Q: The target is a DUF3168 domain-containing protein from Thermosipho, possibly just one domain of it: MFSQIQPLITGLQAYFDNVTLTNDKALQKPNNAVIFIDRVVPEYLTSSRIRKTCELAIMFSIDGTADTAYQTSDTKIADIESVLESTFSYYEIQEIQYSYVNNLHRLFVFVQFTIQWEE

The starting binder is an antibody Fv: VH: QVQLVQSGAEVKKPGASVKVSCKASGYTFTSFDMNWMRQAPGQGLEWMGWINSYNGRATYADKFQGRVTFTLDTSISTAYMELSRLRSDDTAVYYCARLMSIRFRAFAYWGQGTLVTVSS VL: DVVMTQSPLSLPVTLGQPASISCRSSQSLVNIHGLSVLHWYLQKPGQSPQLLIYLAFLRFSGVPDRFSGSGSGTDFTLKISRVEAEDVGVYYCMQGYQLPLTFGQGTKLEIK

In silico complex, binder last:
């Protein structure tokens, strides 16, 4: 399972200043991404073939006014999609949530998606 | 546009069972678990448990273990909650709700609620 | 079980004035990512609850920016900068940190 996530981490490093699974301070800085592995569901297709479905999320933030931060988020989401498309044979973006935090002058973006692979 | 639409109100006698449906639309049903809450008249919210929409495995809050059953029909994107051996203190509005994320467990989307009245 | 305690339980507010609701958990809600897994809901009269704030400070989509959340660990606050008539209802905090999921007892906001 981690071998499937490492290429995502590596690919996103071209677009974010830091990409991590575990750094508890990463979300304090803009243009850092935290990847959440929410669950993995195995499905046995045969005794020797397993399909795994993984629910994932990425959270990051962008400094700026609401207008400029939302515009930048379009670029960052396109970057994420580019990495997903080049990394996985199957992915599906499920939802994208936006939250502008006025006193921080920062937009938080939470992208939830699914990947699948066979082993 | 995520929507959760529940079945209509029910009136039951003590000792009976009730089955509430929750039809989901606007998202991939198998990617997000379904939770059930209830709210007795004039009281707060109580979590009853959840069902994994992908594999159908359920987790029940201890208070309801043995009386509640969660099931799915994924072909019509519908979850069900059945509560058996009803008592008068089971009178409540029952809600289905979908989490935003299983990691954070925030209930982003709620059904409209189903009033179940248990009276002798 | 994590006990969630709200104050006040009843909050009469003059239209257009600020309001503040406190929530305290019986244990820290900070997860391994440094996020406090504390959420706020509004239940308007006759309606289902709706998510306002998640992870203590992030507004859910469509929630007006007059709502804000703050706090960390065990002590949390929901603020409404300028109360409007549509804000009437019962506000609940909830912890998503561990099972069973638990709610505060609610704060009823009314226009006086």
């Amino acid at each position: 399972m981690f071998s499937q996530i490492q290429p995502l981490i590596t690919g996103l490093q071209a677009y974010f200043d830091n990409v991590t699974l575990t750094n508890d301070k990463a979300l304090q800085k803009p243009n850092n991404a935290v990847i959440f592995i929410d669950r993995v569901v195995p499905e046995y297709l045969t005794s020797s073939r397993i399909r795994k479905t993984c629910e994932l999320a990425i959270m990051f933030s962008i400094d700026g006014t609401a207008d400029t931060a939302y515009q930048t988020s379009d670029t960052k989401i396109a970057d994420i999609e580019s990495v997903l498309e080049s990394t996985f044979s199957y992915y599906e973006i499920q939802e994208i949530q936006y939250s502008y935090v006025n006193n921080l002058h920062r937009l938080f973006v939470f992208v939830q998606f699914t990947i699948q692979w066979e082993e | 546009q995520v929507q959760l639409v529940q079945s209509g109100a029910e009136v039951k006698k003590p000792g009976a069972s009730v089955k509430v449906s929750c039809k989901a639309s606007g998202y991939t049903f198998t990617s997000f678990d379904m939770n059930w809450m209830r709210q007795a008249p004039g009281q707060g919210l109580e979590w009853m448990g959840w069902i994994n929409s992908y594999n159908g495995r359920a987790t029940y809050a201890d208070k309801f273990q043995g009386r509640v059953t969660f099931t799915l029909d994924t072909s019509i994107s519908t979850a069900y909650m059945e509560l058996s051996r009803l008592r008068s203190d089971d009178t409540a509005v029952y809600y289905c709700a979908r989490l935003m994320s299983i990691r954070f467990r925030a209930f982003a989307y709620w059904g409209q609620g189903t009033l179940v009245t248990v009276s002798s | 079980d994590v006990v969630m305690t709200q104050s006040p339980l009843s909050l009469p507010v003059t239209l257009g004035q600020p309001a503040s609701i406190s929530c305290r958990s019986s244990q820290s809600l900070v997860n391994i990512h440094g996020l406090s897994v504390l959420h706020w809901y509004l239940q308007k009269p006759g309606q289902s609850p709706q998510l306002l704030i998640y992870l203590a400070f992030l507004r859910f989509s469509g929630v007006p920016d007059r709502f804000s959340g703050s706090g960390s660990g065990t002590d949390f606050t929901l603020k409404i900068s300028r109360v409007e008539a549509e804000d009437v209802g019962v506000y609940y905090c909830m912890q998503g940190y561990q099972l069973p999921l638990t709610f505060g007892q609610g704060t009823k906001l009314e226009i006086k």

Where do they meet?

A: Mostly along the target's strands. Heavy-chain loops reach the charged D38, R39 and E95 and the aromatic F36 and F110, while the light chain covers L27, M59, V101 and F108. Binder residues carry H: or L: for heavy or light, numbered sequentially along each chain; target residues have no prefix. All structures and outcomes here come from a predictive model, not from measurement.

Q: What does H:S31->G do in the first trial?

A: It is predicted to weaken binding. This CDR-H1 serine lightly brushes R39, E55, Q94 and T114. Glycine makes a backbone hydrogen bond to R39, but H:Y54 loses its bond to E43 and H:F32 its packing against E95, perhaps because the loop becomes more flexible. The start remains the working design, on which each change is made until one improves on it.

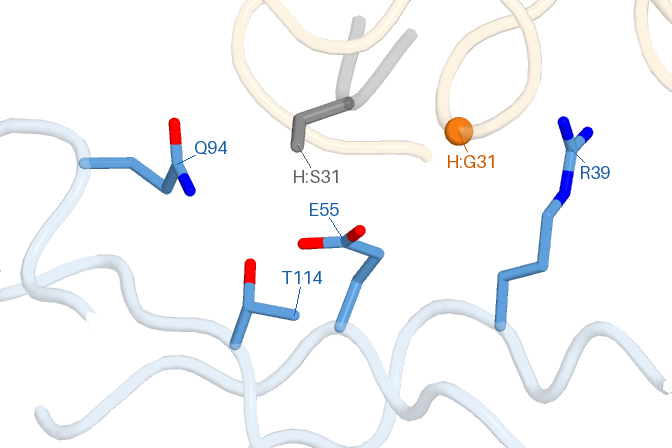
H:S31->G with the old residue in gray, the new in orange, and target R39, E55, Q94 and T114 in blue. Each close-up shows one of several predicted models, with close polar atoms joined by dashes; the text counts only contacts that most of the models share.

Q: What about L:F60->T?

A: That scores below the working design. The CDR-L2 phenylalanine rests against Q97, whereas threonine finds no lasting contact, and nearby L:L58 comes away from M59. The small side chain probably cannot replace the ring's broad surface.

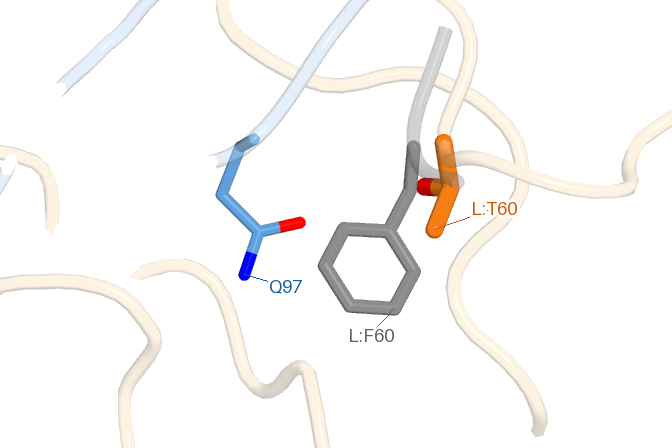
L:F60->T beside target Q97.

Q: And L:L55->K, in the same loop?

A: The variant is far less likely to bind, by the model. Leucine only grazes M59, and with lysine the antibody has no reliable placement on the target. Burying a charge beside methionine may be costly, though there are no new contacts to confirm that.

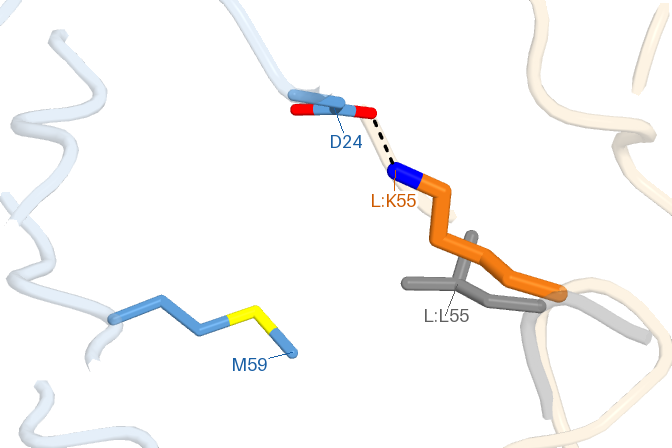
L:L55->K with target D24 and M59.

Q: How does H:F104->Y fare?

A: It scores far below the working design. This CDR-H3 phenylalanine lies against the rings of F36 and F110, and the tyrosine variant yields no trustworthy complex. Tyrosine adds only a hydroxyl, which suggests that this patch lacks either room or a hydrogen-bond partner for it.

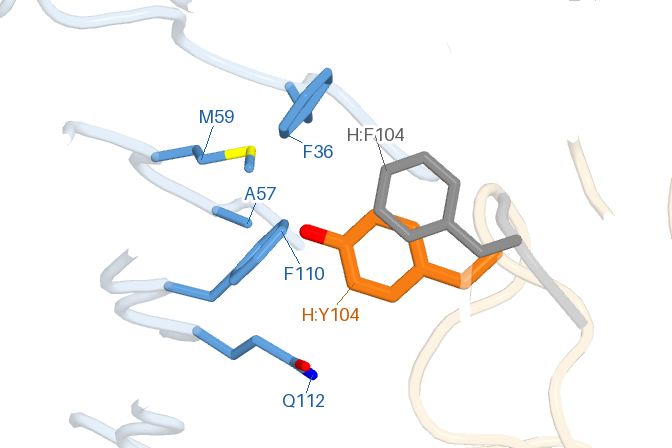
H:F104->Y among target F36, A57, M59, F110 and Q112.

Q: What happens with H:Y109->K?

A: Predicted binding is about unchanged, and the change is not kept. The CDR-H3 tyrosine hydrogen-bonds to E95 and Q97; lysine holds on to neither, despite the negative charge of E95. Elsewhere, H:F104 gains packing against M59 and H:Y54 loses its bond to E43. The tyrosine's bonds may contribute little overall, as often happens where water can substitute.

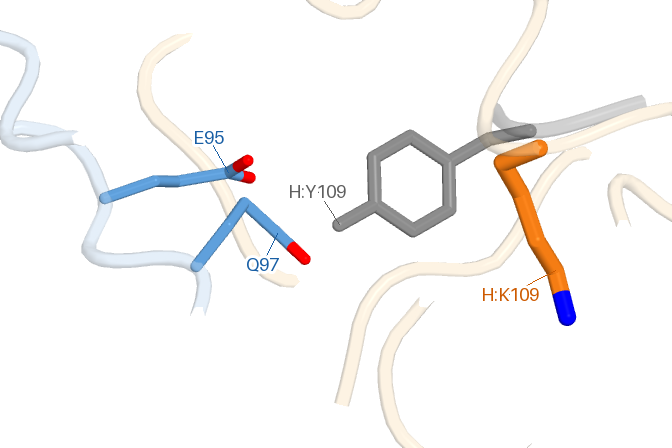
H:Y109->K near target E95 and Q97.

Q: What comes of L:L58->I?

A: It is predicted to weaken binding greatly. In CDR-L2, leucine nestles against M59, S99 and F108, while the isoleucine variant cannot be placed with confidence. The side chains have the same size, but isoleucine branches closer to the backbone, so shape seems to matter here.

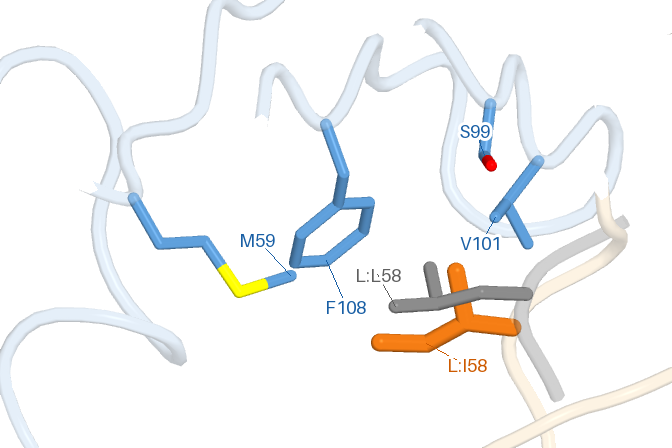
L:L58->I with target M59, S99, V101 and F108.

Q: And H:T28->S?

A: By the model, this variant is less likely to bind. The CDR-H1 threonine hydrogen-bonds to E92 and Q94. Serine keeps a hydroxyl yet only skims Q94, so threonine's methyl group may help hold the hydroxyl in position.

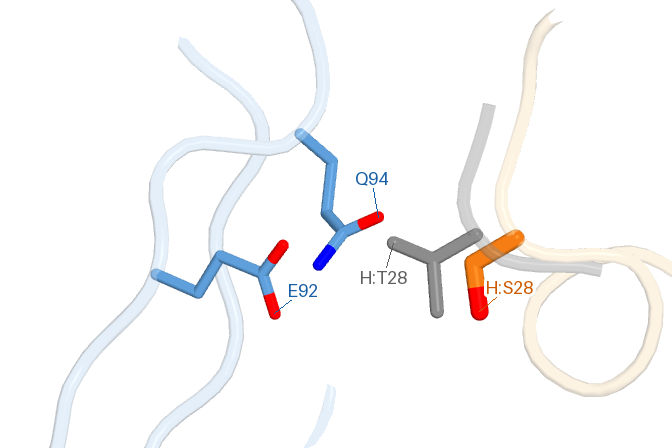
H:T28->S beside target E92 and Q94.

Q: How does the trial of L:L55->F go?

A: It scores below the working design. Phenylalanine turns leucine's glancing contact with M59 into real packing, and H:N52 gains a bond to R39. However, H:M100 loses its backbone bond to Q112 and H:R103 its salt bridge to D38. The larger ring may win its contact at the price of shifting CDR-H3.

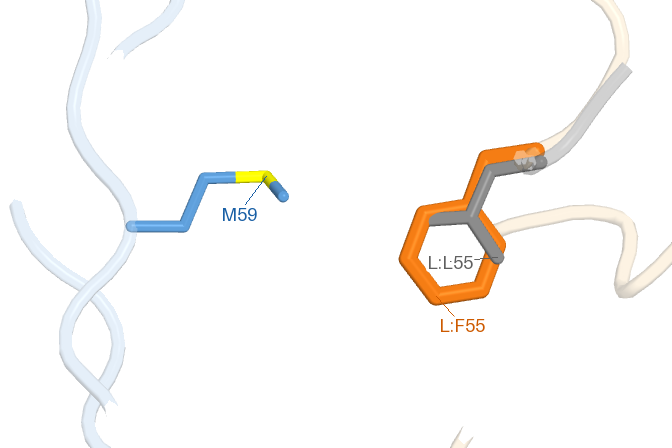
L:L55->F next to target M59.

Q: What does H:T28->A do?

A: It is predicted to weaken binding. Alanine has no hydroxyl to bond with E92 or Q94 and makes only faint contact with Q94; the H:Y54 bond to E43 also goes. Together with serine, this suggests that threonine's hydroxyl and branched shape work together.

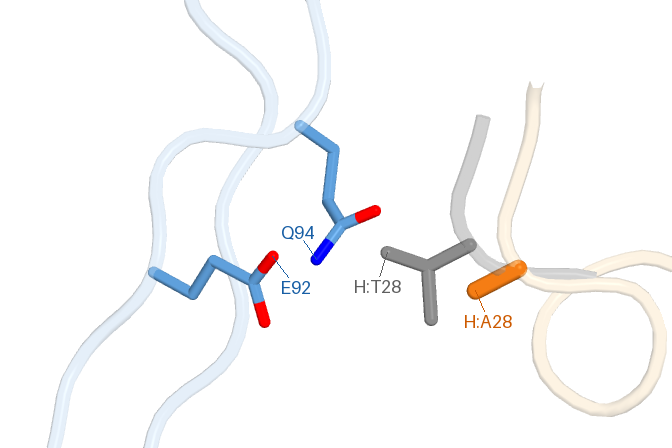
H:T28->A with target E92 and Q94.

Q: What about L:F57->Y?

A: That design is much less likely to bind, by the model. The CDR-L2 phenylalanine sits against V101 and F108, and with tyrosine no dependable binding arrangement emerges. A plausible reading is that these nonpolar neighbours cannot repay the hydroxyl for the water it gives up.

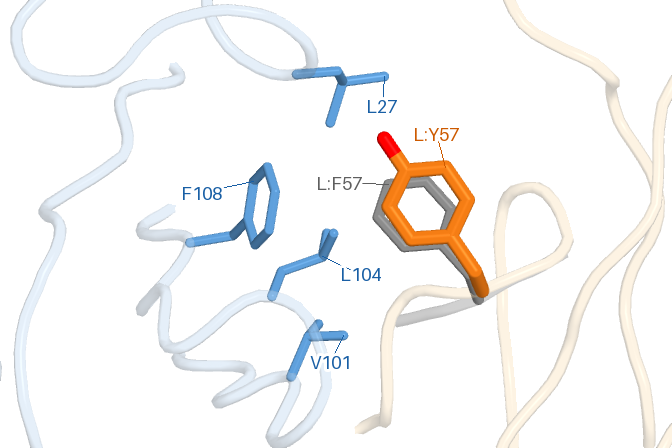
L:F57->Y among target L27, V101, L104 and F108.

Q: And L:L35->D, in CDR-L1?

A: It scores below the working design. Leucine's packing against L27 gives way to a hydrogen bond from aspartate to N23. Nearby L:H33 loses its bond to the L21 backbone and its contact with F36. The new polar contact apparently does not cover those losses.

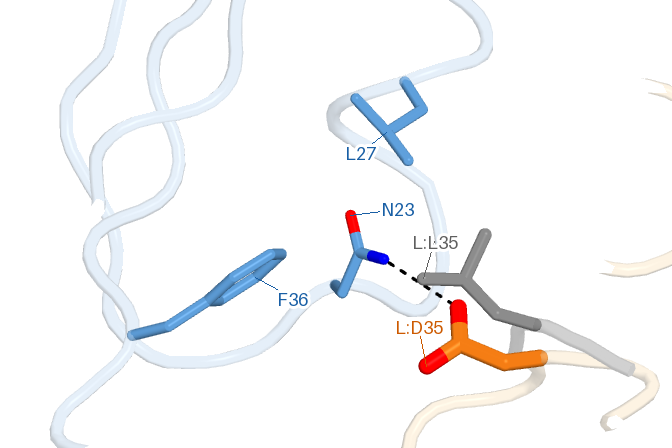
L:L35->D with target N23, L27 and F36.

Q: What is the outcome of H:F104->W?

A: Binding is predicted to weaken sharply. Where phenylalanine fits against F36 and F110, tryptophan leaves the model without a convincing complex. Tyrosine and tryptophan each add bulk and a polar group, so either property could be responsible.

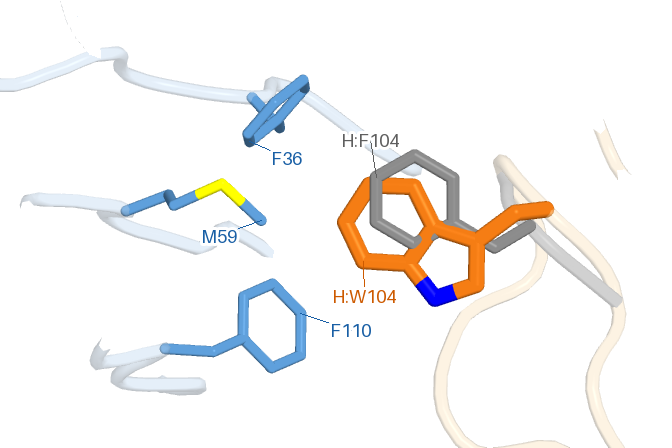
H:F104->W beside target F36, M59 and F110.

Q: How about H:S31->D?

A: It scores far below the working design. Serine's light contacts include positive R39 but also negative E55, and E92 is nearby. Repulsion from those acids could explain the result, although the aspartate variant's placement is too uncertain to show it.

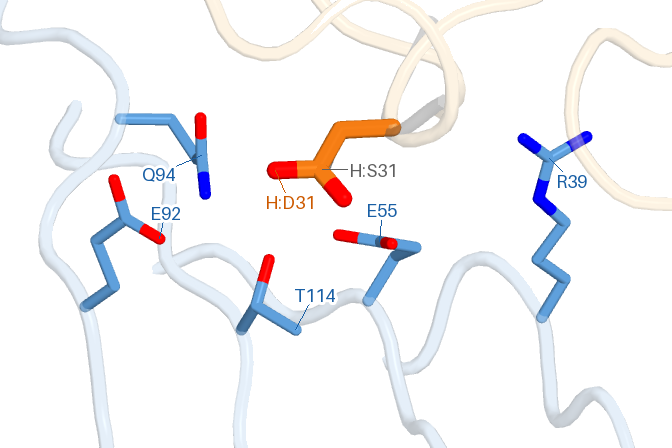
H:S31->D laid onto the earlier design's pose, with target R39, E55, E92, Q94 and T114.

Q: What does H:M100->L do?

A: It is predicted to strengthen binding, and the variant becomes the working design. Like methionine, leucine at this CDR-H3 position lies against Q97 and F110 while its backbone bonds to Q112. Elsewhere, H:N52 gains a bond to R39 and the L:S61 backbone to Q97, and H:Y109 replaces H:F32 in packing against E95. The less flexible leucine may steady the loop, but its own contacts do not explain the gain.

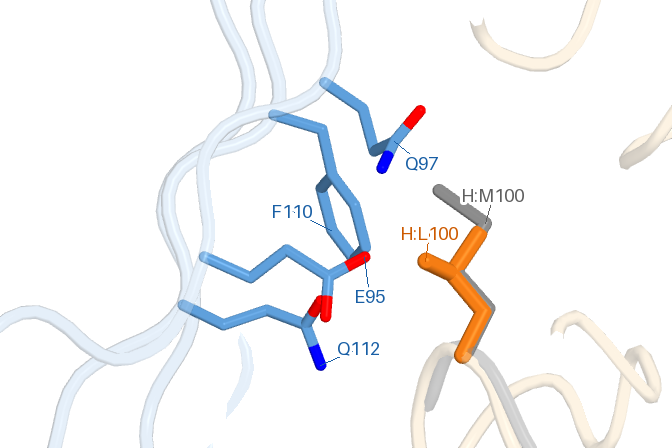
H:M100->L with target E95, Q97, F110 and Q112.

Q: What happens with L:R59->P?

A: This scores above the working design and is carried forward with H:L100. The backbone bond to S99 stays, while arginine's bond to the Y100 backbone gives way to proline packing against Y100. The framework residue L:Y54 gains a bond to S99 and H:F32 returns to E95, though some heavy-chain bonds to R39 and E55 are lost. Proline's ring may fix CDR-L2 in a shape that suits this strand.

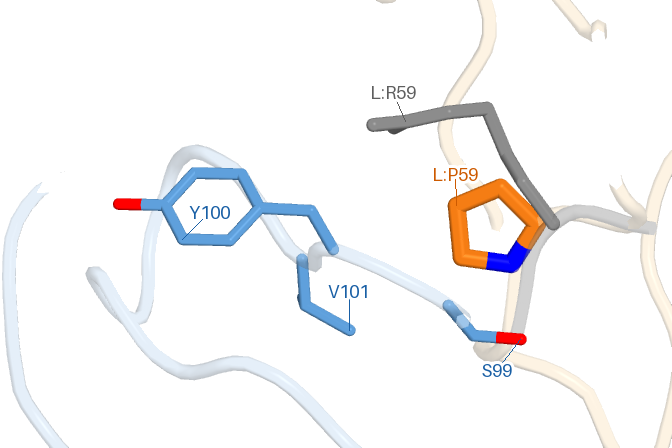
L:R59->P beside target S99, Y100 and V101.

Q: And L:L58->I on this background?

A: It is less likely to bind than the working design, by the model, so leucine stays. Here leucine contacts S99 and F108, whereas isoleucine rests against M59 instead. The L:Y54 bond to S99 and the L:P59 packing against Y100 also disappear. The setback is milder than before, but again points to a preference for leucine's shape.

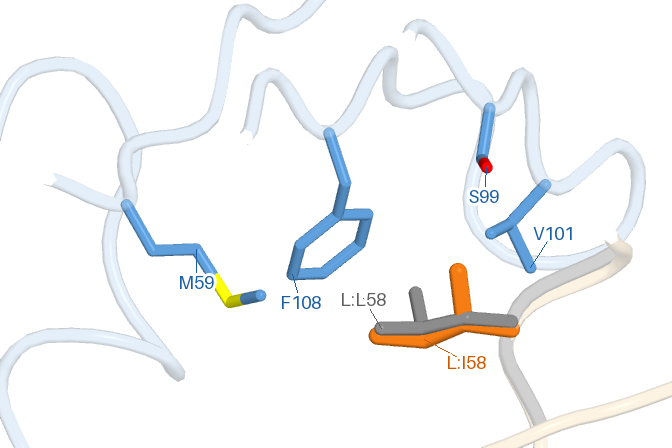
L:L58->I among target M59, S99, V101 and F108.

Q: How does H:R103->N fare?

A: It is predicted to strengthen binding and is kept. This CDR-H3 position still lies against F36 and bonds to the I37 backbone, while its salt bridge to D38 becomes a neutral hydrogen bond. In CDR-H1, the H:T30 backbone bonds to R39, and H:S31 bonds to E55 and packs against Q94, though H:T28 lets go of E92. The shorter asparagine may let the heavy chain settle more snugly.

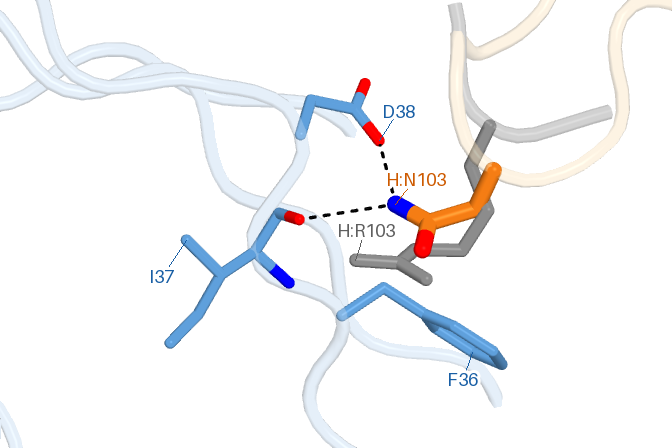
H:R103->N with target F36, I37 and D38.

Q: Which design is best overall?

A: The one combining H:M100->L, L:R59->P and H:R103->N, which scores far above the start and has a confidently predicted interface: VH: QVQLVQSGAEVKKPGASVKVSCKASGYTFTSFDMNWMRQAPGQGLEWMGWINSYNGRATYADKFQGRVTFTLDTSISTAYMELSRLRSDDTAVYYCARLLSINFRAFAYWGQGTLVTVSS VL: DVVMTQSPLSLPVTLGQPASISCRSSQSLVNIHGLSVLHWYLQKPGQSPQLLIYLAFLPFSGVPDRFSGSGSGTDFTLKISRVEAEDVGVYYCMQGYQLPLTFGQGTKLEIK

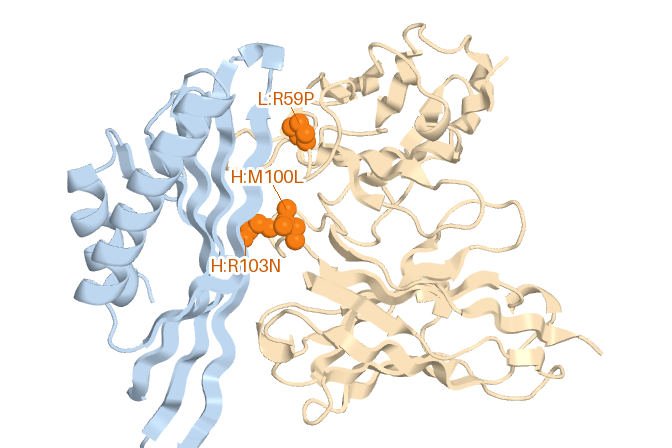
The whole final complex, with the target pale blue, the binder pale orange and side chains that differ from the start as orange spheres.

Q: What does this target want from a binder?

A: The predictions favor closely fitted nonpolar side chains over its hydrophobic surface: phenylalanine at H:104 against F36, M59 and F110, phenylalanine at L:57 and leucine at L:58 around F108, and leucine at L:35 against L27. They also favor leucine at H:100 against Q97 and F110, phenylalanine at L:60 over Q97, and proline at L:59 beside S99 and Y100.

Among polar contacts, they favor compact, neutral partners: threonine at H:28 for Q94, serine at H:31 for E55 and T114, and asparagine at H:103 for I37 and D38. The salt bridges from H:D33 to R39 and H:R98 to E95 appear in the starting and final designs, but no trial tests them. H:109 seems more tolerant, accepting lysine.

The predictions argue most strongly against larger or more polar rings at H:104, tyrosine at L:57, lysine at L:55, aspartate at H:31 and isoleucine at L:58. They also disfavor shrinking H:T28, H:S31 or L:F60, and gaining a local contact at the expense of others, as with phenylalanine at L:55 or aspartate at L:35.